The site on SKP1-like protein 1A from Phalaenopsis equestris mixes two kinds of chemistry: helices rich in isoleucine, leucine and alanine, and polar loops beside them. A 77-residue helical minibinder has to meet both with one surface. Every structure and binding outcome here is a prediction, with no experiment behind it.

Target: MEVKMASYERRKVTLKSSDGEEFLVEEAVAMESRMICYMIWDGLAGDVIELPGVKGKFLSMIIDFCKKRVAWAAGGDGTLEGLKSDFVKVDLGTLIHLSAASFCLKTNDLVDLTSQTLANRIQGKTIEEICRALNPEE

Starting binder: MTEEEIAKQVLENAKAFFKIMYETNSEEQRIIAATILAALYIAAQIELKKLGISKEEREKIIQERMDKAEKEVAEEQ

The binder's helix 2 supplies most of the starting interface, while helix 1 lies against target Ile127, Ile130 and Cys131. Each round edits the reference, meaning the best design so far. Edits are always to the binder and come in pairs, so neither partner alone can be assigned the outcome.

## Round 1: T35V/E47Q

T35V/E47Q reduces predicted target engagement relative to the reference. On helix 2, binder Val35 keeps threonine's contacts with target Ser99 and Ala100. Binder Glu47 hydrogen-bonds to target Gln123, whereas Gln47 only grazes Gln123 and Gly124. Binder Phe17 also loses target Ile127 and Cys131, and binder Ile32 loses target Ile96, so the cost may be spread across the interface.

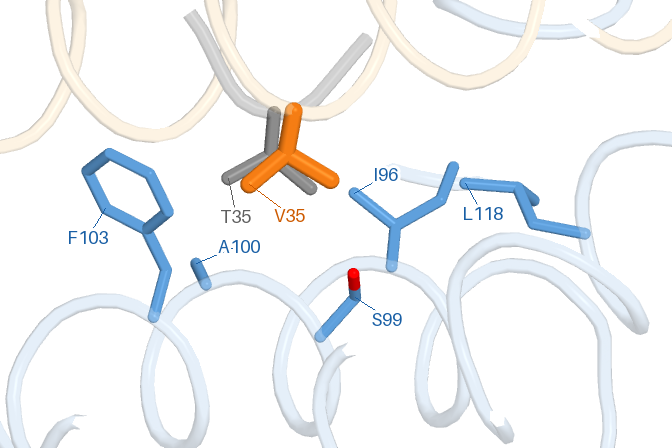
T35V beside target Ser99 and Ala100, with the old side chain gray, the new one orange and target residues blue. Dashes in these pictures mark polar contacts in a single prediction; only those that persist from model to model count as bonds in the text.

## Round 2: E4K/I32D

E4K/I32D is predicted to make the binder bind far worse, and no reliable pose emerges. Binder Glu4, on helix 1, has no stable target contact, but Ile32 on helix 2 rests against target Ile96, His97 and Leu134. Aspartate is the likelier culprit, since a carboxylate is costly to strip of water in such greasy surroundings.

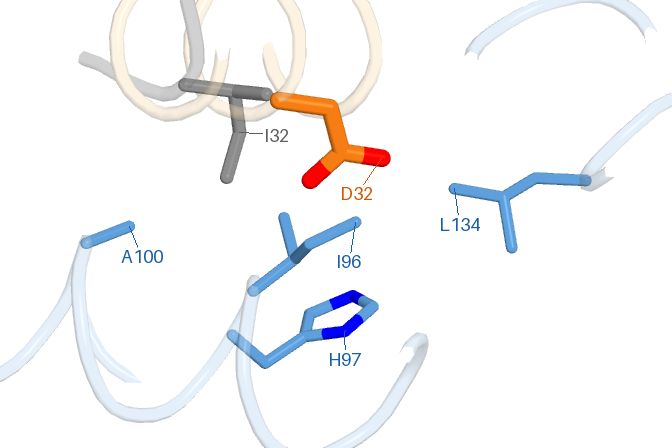
I32D with target Ile96, His97, Ala100 and Leu134.

## Round 3: E12T/I36Y

E12T/I36Y shifts modelled binding sharply for the worse, leaving the placement uncertain. Binder Glu12 on helix 1 merely brushes target Ile127, while Ile36 on helix 2 fits against target Ile96 and Ile130. Tyrosine's long ring and hydroxyl may not fit between those aliphatic side chains.

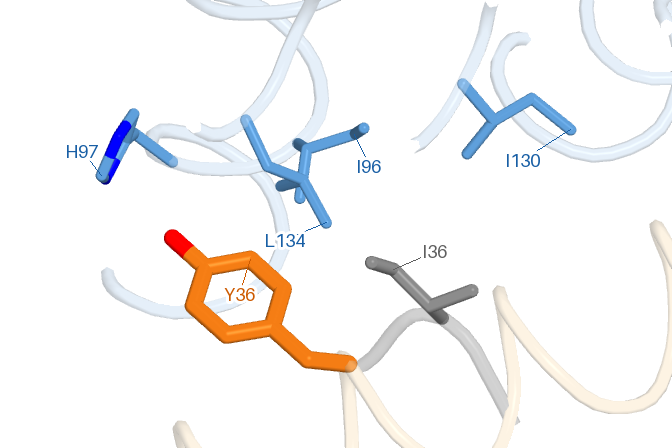
I36Y with target Ile96, His97, Ile130 and Leu134.

## Round 4: E12I/I46V

The sequence containing E12I/I46V is expected to bind about as tightly as the reference, which stays in place. Binder Ile12 skims target Ile127 just as glutamate does. On helix 2, Val46 keeps isoleucine's faint contact with target Gln123 but not Asn120, and binder Ala39 gains target Ala119. Both edited positions seem peripheral enough to absorb these changes.

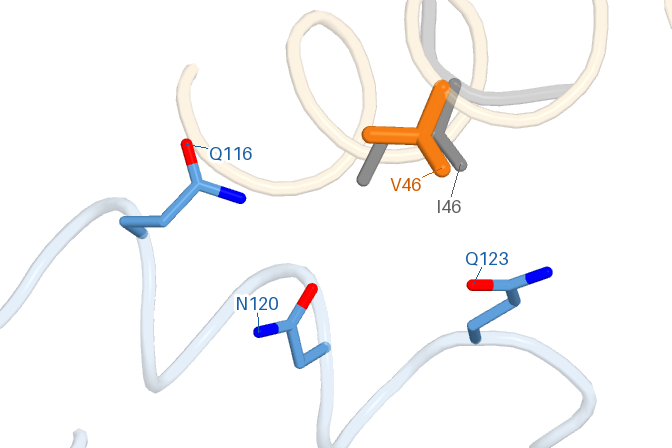
I46V near target Gln116, Asn120 and Gln123.

## Round 5: A39F/E47L

Computed affinity after A39F/E47L stands far below that of the reference, without a dependable pose. Binder Ala39, midway along helix 2, sits against target Leu118, where a phenyl ring probably lacks room. Leucine at 47 also cannot make glutamate's hydrogen bond to target Gln123.

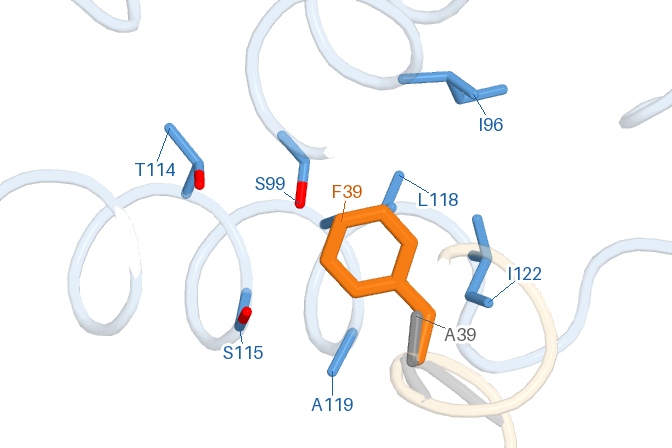
A39F, laid onto the earlier design's pose, among target Ser115, Leu118, Ala119 and Ile122.

## Round 6: A39V/E47D

For A39V/E47D, predicted binding is steeply down, and the complex is again poorly defined. Valine is a modest enlargement of binder Ala39, but it branches next to the backbone and may crowd target Leu118. Aspartate at 47 keeps the charge with less reach toward target Gln123. With round 5, this suggests that position 39 has little spare space, although both rounds also alter 47.

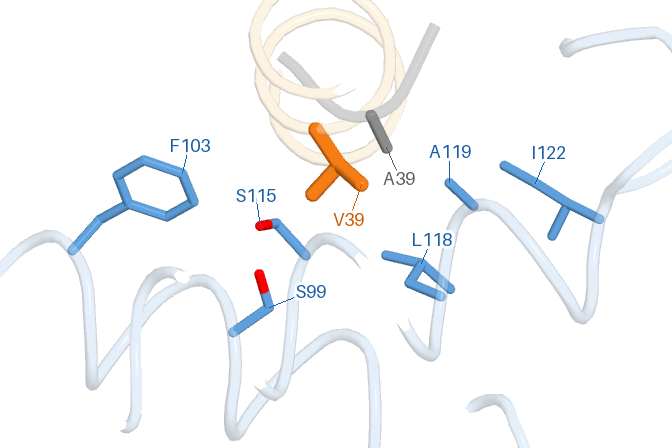
A39V among target Ser115, Leu118, Ala119 and Ile122.

## Round 7: I20M/I42K

I20M/I42K improves predicted engagement and becomes the reference. On helix 1, binder Ile20 has no lasting contact, whereas Met20 reaches target Ile127 and Cys131. On helix 2, Lys42 keeps isoleucine's contacts with target Ser115 and Ala119 and adds Gln116, its hydrocarbon stem and charged tip plausibly suiting this partly polar patch.

Binder Ala39 gains target Ile122, and binder Leu40 gains target Ile127 and Ile130. In exchange, binder Phe17 loses target Cys131 and binder Ile31 loses target Cys104.

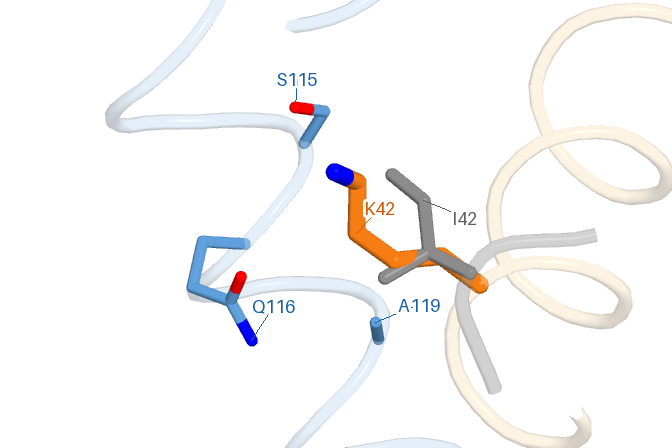
I42K beside target Ser115, Gln116 and Ala119.

## Round 8: I32D/A38D

I32D/A38D makes the binder bind far worse in the model. Binder Ile32 lies firmly against target Ile96 and His97, but Asp32 only brushes His97 and Leu134. Position 38, also on helix 2, makes no stable contact as either residue. Binder Thr35 loses target Ser99, and binder Lys42 loses target Gln116 and Ala119, suggesting that the helix loosens along its length.

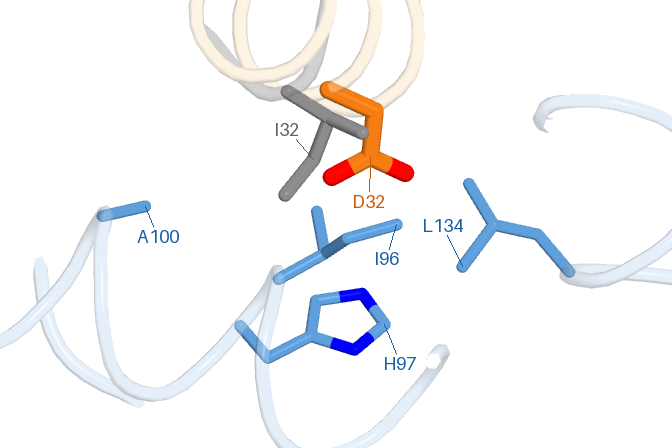
I32D with target Ile96, His97, Ala100 and Leu134.

## Round 9: L37K/A43H

L37K/A43H shifts predicted binding heavily in the unfavorable direction, with no trustworthy pose. On helix 2, binder Leu37 just reaches target Ile127, while Ala43 lies close against target Ala119 and Gln123. Histidine may be too large for that gap, and lysine could unsettle nonpolar packing around position 37.

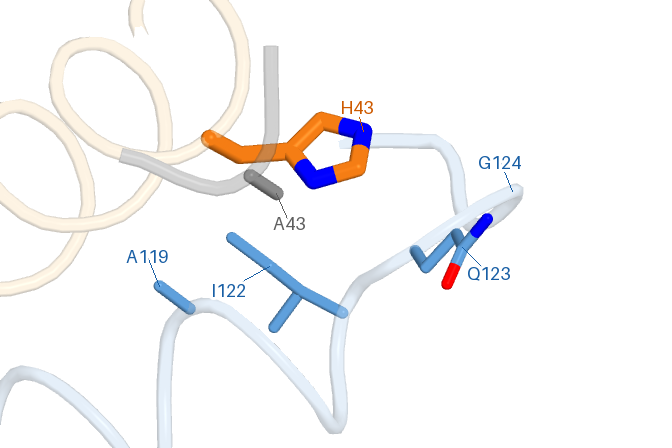
A43H near target Ala119, Ile122, Gln123 and Gly124.

## Round 10: I32D/L40I

The sequence with I32D/L40I is expected to bind far more loosely, and its position on the target is unresolved. Aspartate again replaces the binder's nonpolar contact with target Ile96 and His97. Binder Leu40 on helix 2 touches target Ile122, Ile127 and Ile130. Isoleucine's different branching might disturb that fit, but its effect cannot be separated from the aspartate's.

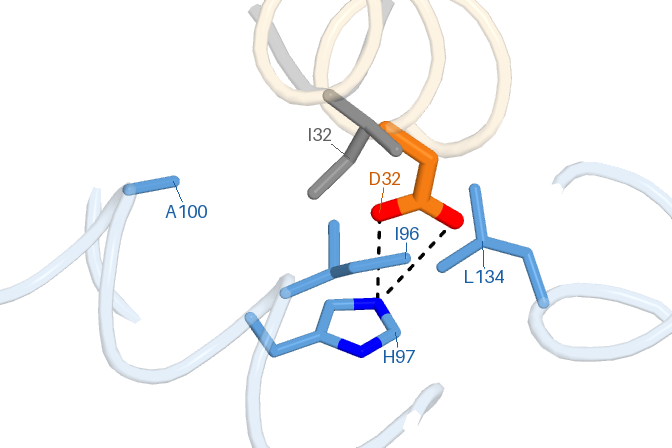
I32D facing target Ile96, His97, Ala100 and Leu134.

## Round 11: I32F/L37V

Modelled affinity after I32F/L37V falls below that of the reference. Binder Phe32 retains target Ile96 and His97 and adds Leu134, while Val37 grazes target Ile127 as leucine does. Binder Leu40, however, loses target Ile130. The ring may nudge helix 2 aside, or the smaller valine may support its neighbors less well.

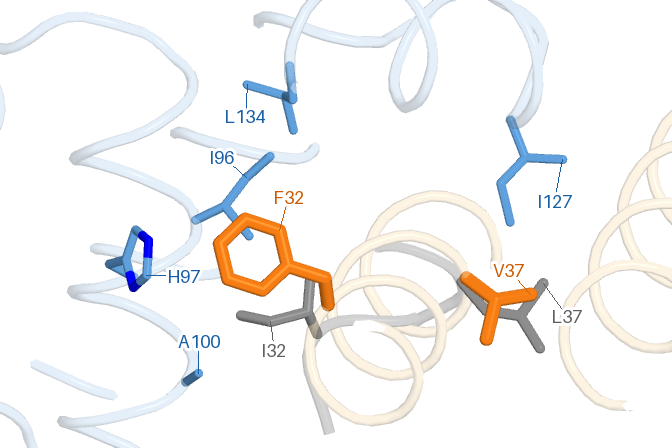
I32F/L37V with target Ile96, His97, Ile127 and Leu134.

## Round 12: I32F/A43N

Predicted binding for I32F/A43N is sharply down, and no convincing pose forms. Since Phe32 can sit against target Ile96 and His97 in round 11, suspicion falls on Asn43. As in round 9, a larger polar side chain replaces the binder alanine facing target Ala119 and Gln123.

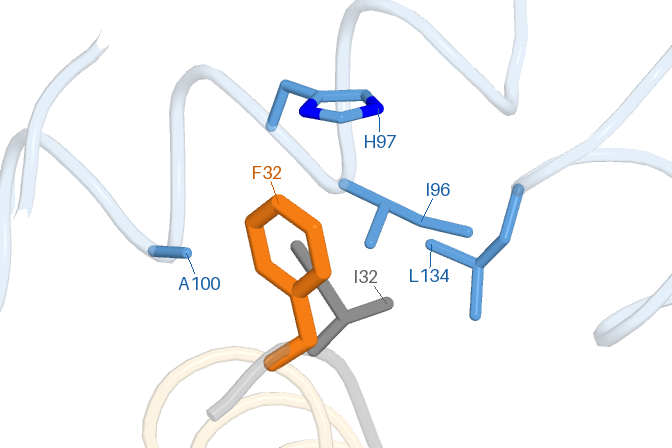
I32F with target Ile96, His97, Ala100 and Leu134.

## Round 13: A16G/F17K

A16G/F17K lowers computed engagement. On helix 1, binder Ala16 lightly touches target Ile127 and Glu128, and Gly16 keeps only the former. Lys17 meets Ile127 more fully than phenylalanine does, yet binder Met20 loses Ile127 and binder Leu40 loses target Ile127 and Ile130. Glycine's flexibility and a new charge could each disrupt this nonpolar cluster.

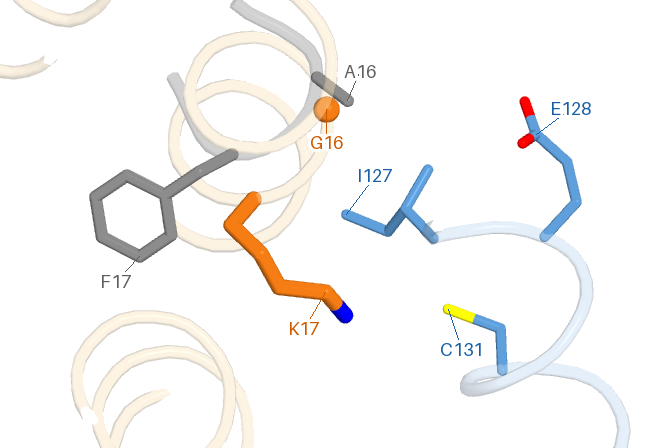
A16G/F17K beside target Ile127, Glu128 and Cys131.

## Round 14: K42F/K50R

K42F/K50R is predicted to make binding far worse, with no settled pose. Binder Lys42 runs along target Ser115, Gln116 and Ala119, while Lys50, further along helix 2, only skims target Gln123. Isoleucine and lysine both fit at 42, so phenylalanine's rigid bulk is a likelier problem than its lack of charge.

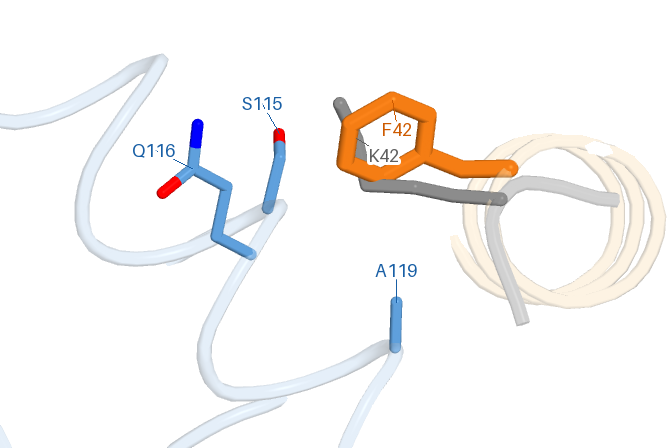
K42F beside target Ser115, Gln116 and Ala119.

## Round 15: I31V/E47Q

I31V/E47Q shifts predicted binding strongly for the better and becomes the reference. On helix 2, binder Ile31 only grazes target Ala100, whereas the smaller Val31 nestles against Ala100 and Cys104. Gln47 trades glutamate's hydrogen bond to target Gln123 for packing against it.

On helix 1, binder Gln9 now contacts target Gly124, and both Gln9 and binder Asn13 hydrogen-bond to the backbone of target Lys125. Binder Met20 loses target Ile127 and Cys131, and binder Leu40 loses Ile127. The binder appears to reseat toward the loop. E47Q also features in round 1's predicted decline, so its value may depend on context, or Val31 may drive the gain.

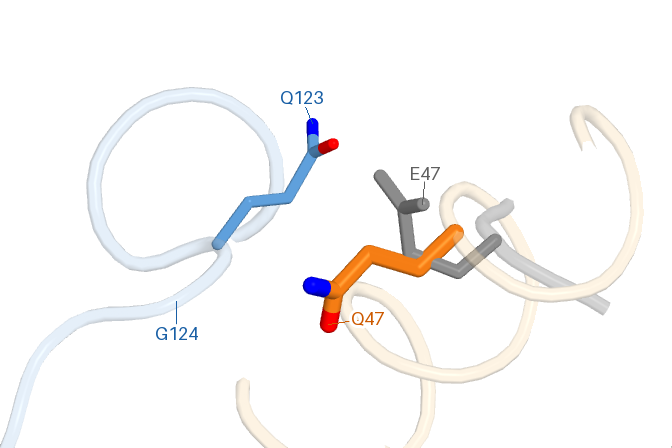
E47Q next to target Gln123 and Gly124.

## Round 16: I32D/A44G

The sequence containing I32D/A44G is expected to bind far more loosely than the reference. Binder Asp32 hydrogen-bonds to target His97 and still meets Leu134, but gives up isoleucine's contact with Ile96. Position 44 has no steady contact before or after, though glycine may weaken helix 2. Binder Gln9 loses its hydrogen bonds to the backbone of target Gly124 and Lys125. The new polar contact apparently cannot repay these losses.

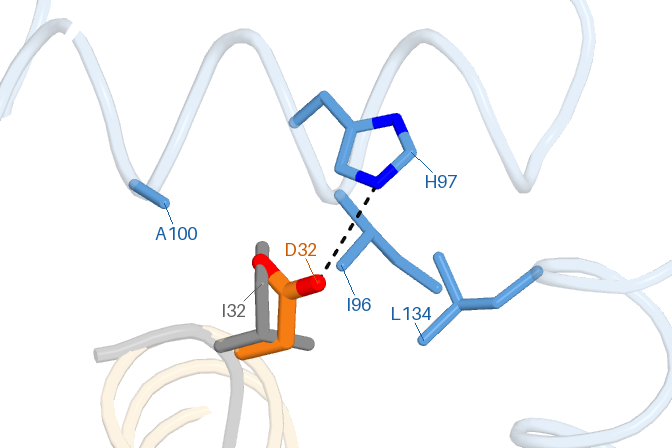
I32D among target Ile96, His97, Ala100 and Leu134.

## The resulting design

The best design overall comes from round 15 and carries I20M/I31V/I42K/E47Q. Its modelled interface is confident, and it is predicted to bind far better than the start.

Final binder: MTEEEIAKQVLENAKAFFKMMYETNSEEQRVIAATILAALYKAAQIQLKKLGISKEEREKIIQERMDKAEKEVAEEQ

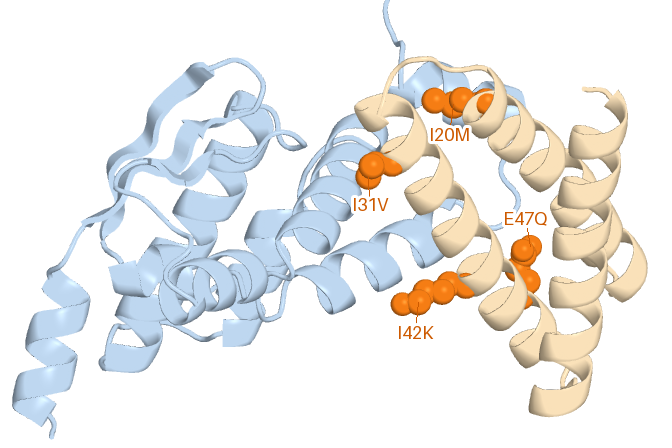
The final complex, with the target pale blue, the binder pale orange and side chains that differ from the start as orange spheres.

The predictions favor a snug, largely aliphatic face on binder helix 2: Val31 against target Ala100 and Cys104, Ile32 against Ile96, His97 and Leu134, Thr35 against Ser99 and Ala100, Ile36 against Ile96 and Ile130, and Leu40 against Ile122. They favor small side chains at binder 39 and 43, facing target Leu118, Ala119, Ile122 and Gln123. On helix 1, binder Ala16 and Phe17 cover target Ile127, Ile130 and Cys131, while Met20 is carried along without a firm final contact.

Around that core, the models favor polar side chains with reach. Binder Gln9 and Asn13 hydrogen-bond to the target's Gly124–Lys125 backbone, and binder Glu28 forms a salt bridge with target Lys55. Binder Lys42 and Lys50 hydrogen-bond to target Ser115 and Gln123 respectively, with binder Ile46 and Gln47 also resting on Gln123.

The most consistent warning is against aspartate at binder 32, which accompanies a large predicted loss with every partner tried. With the caveat that no edit is tested alone, the predictions also disfavor enlarging 39 or 43, placing aromatic rings at 32, 36 or 42, and introducing glycine into either helix.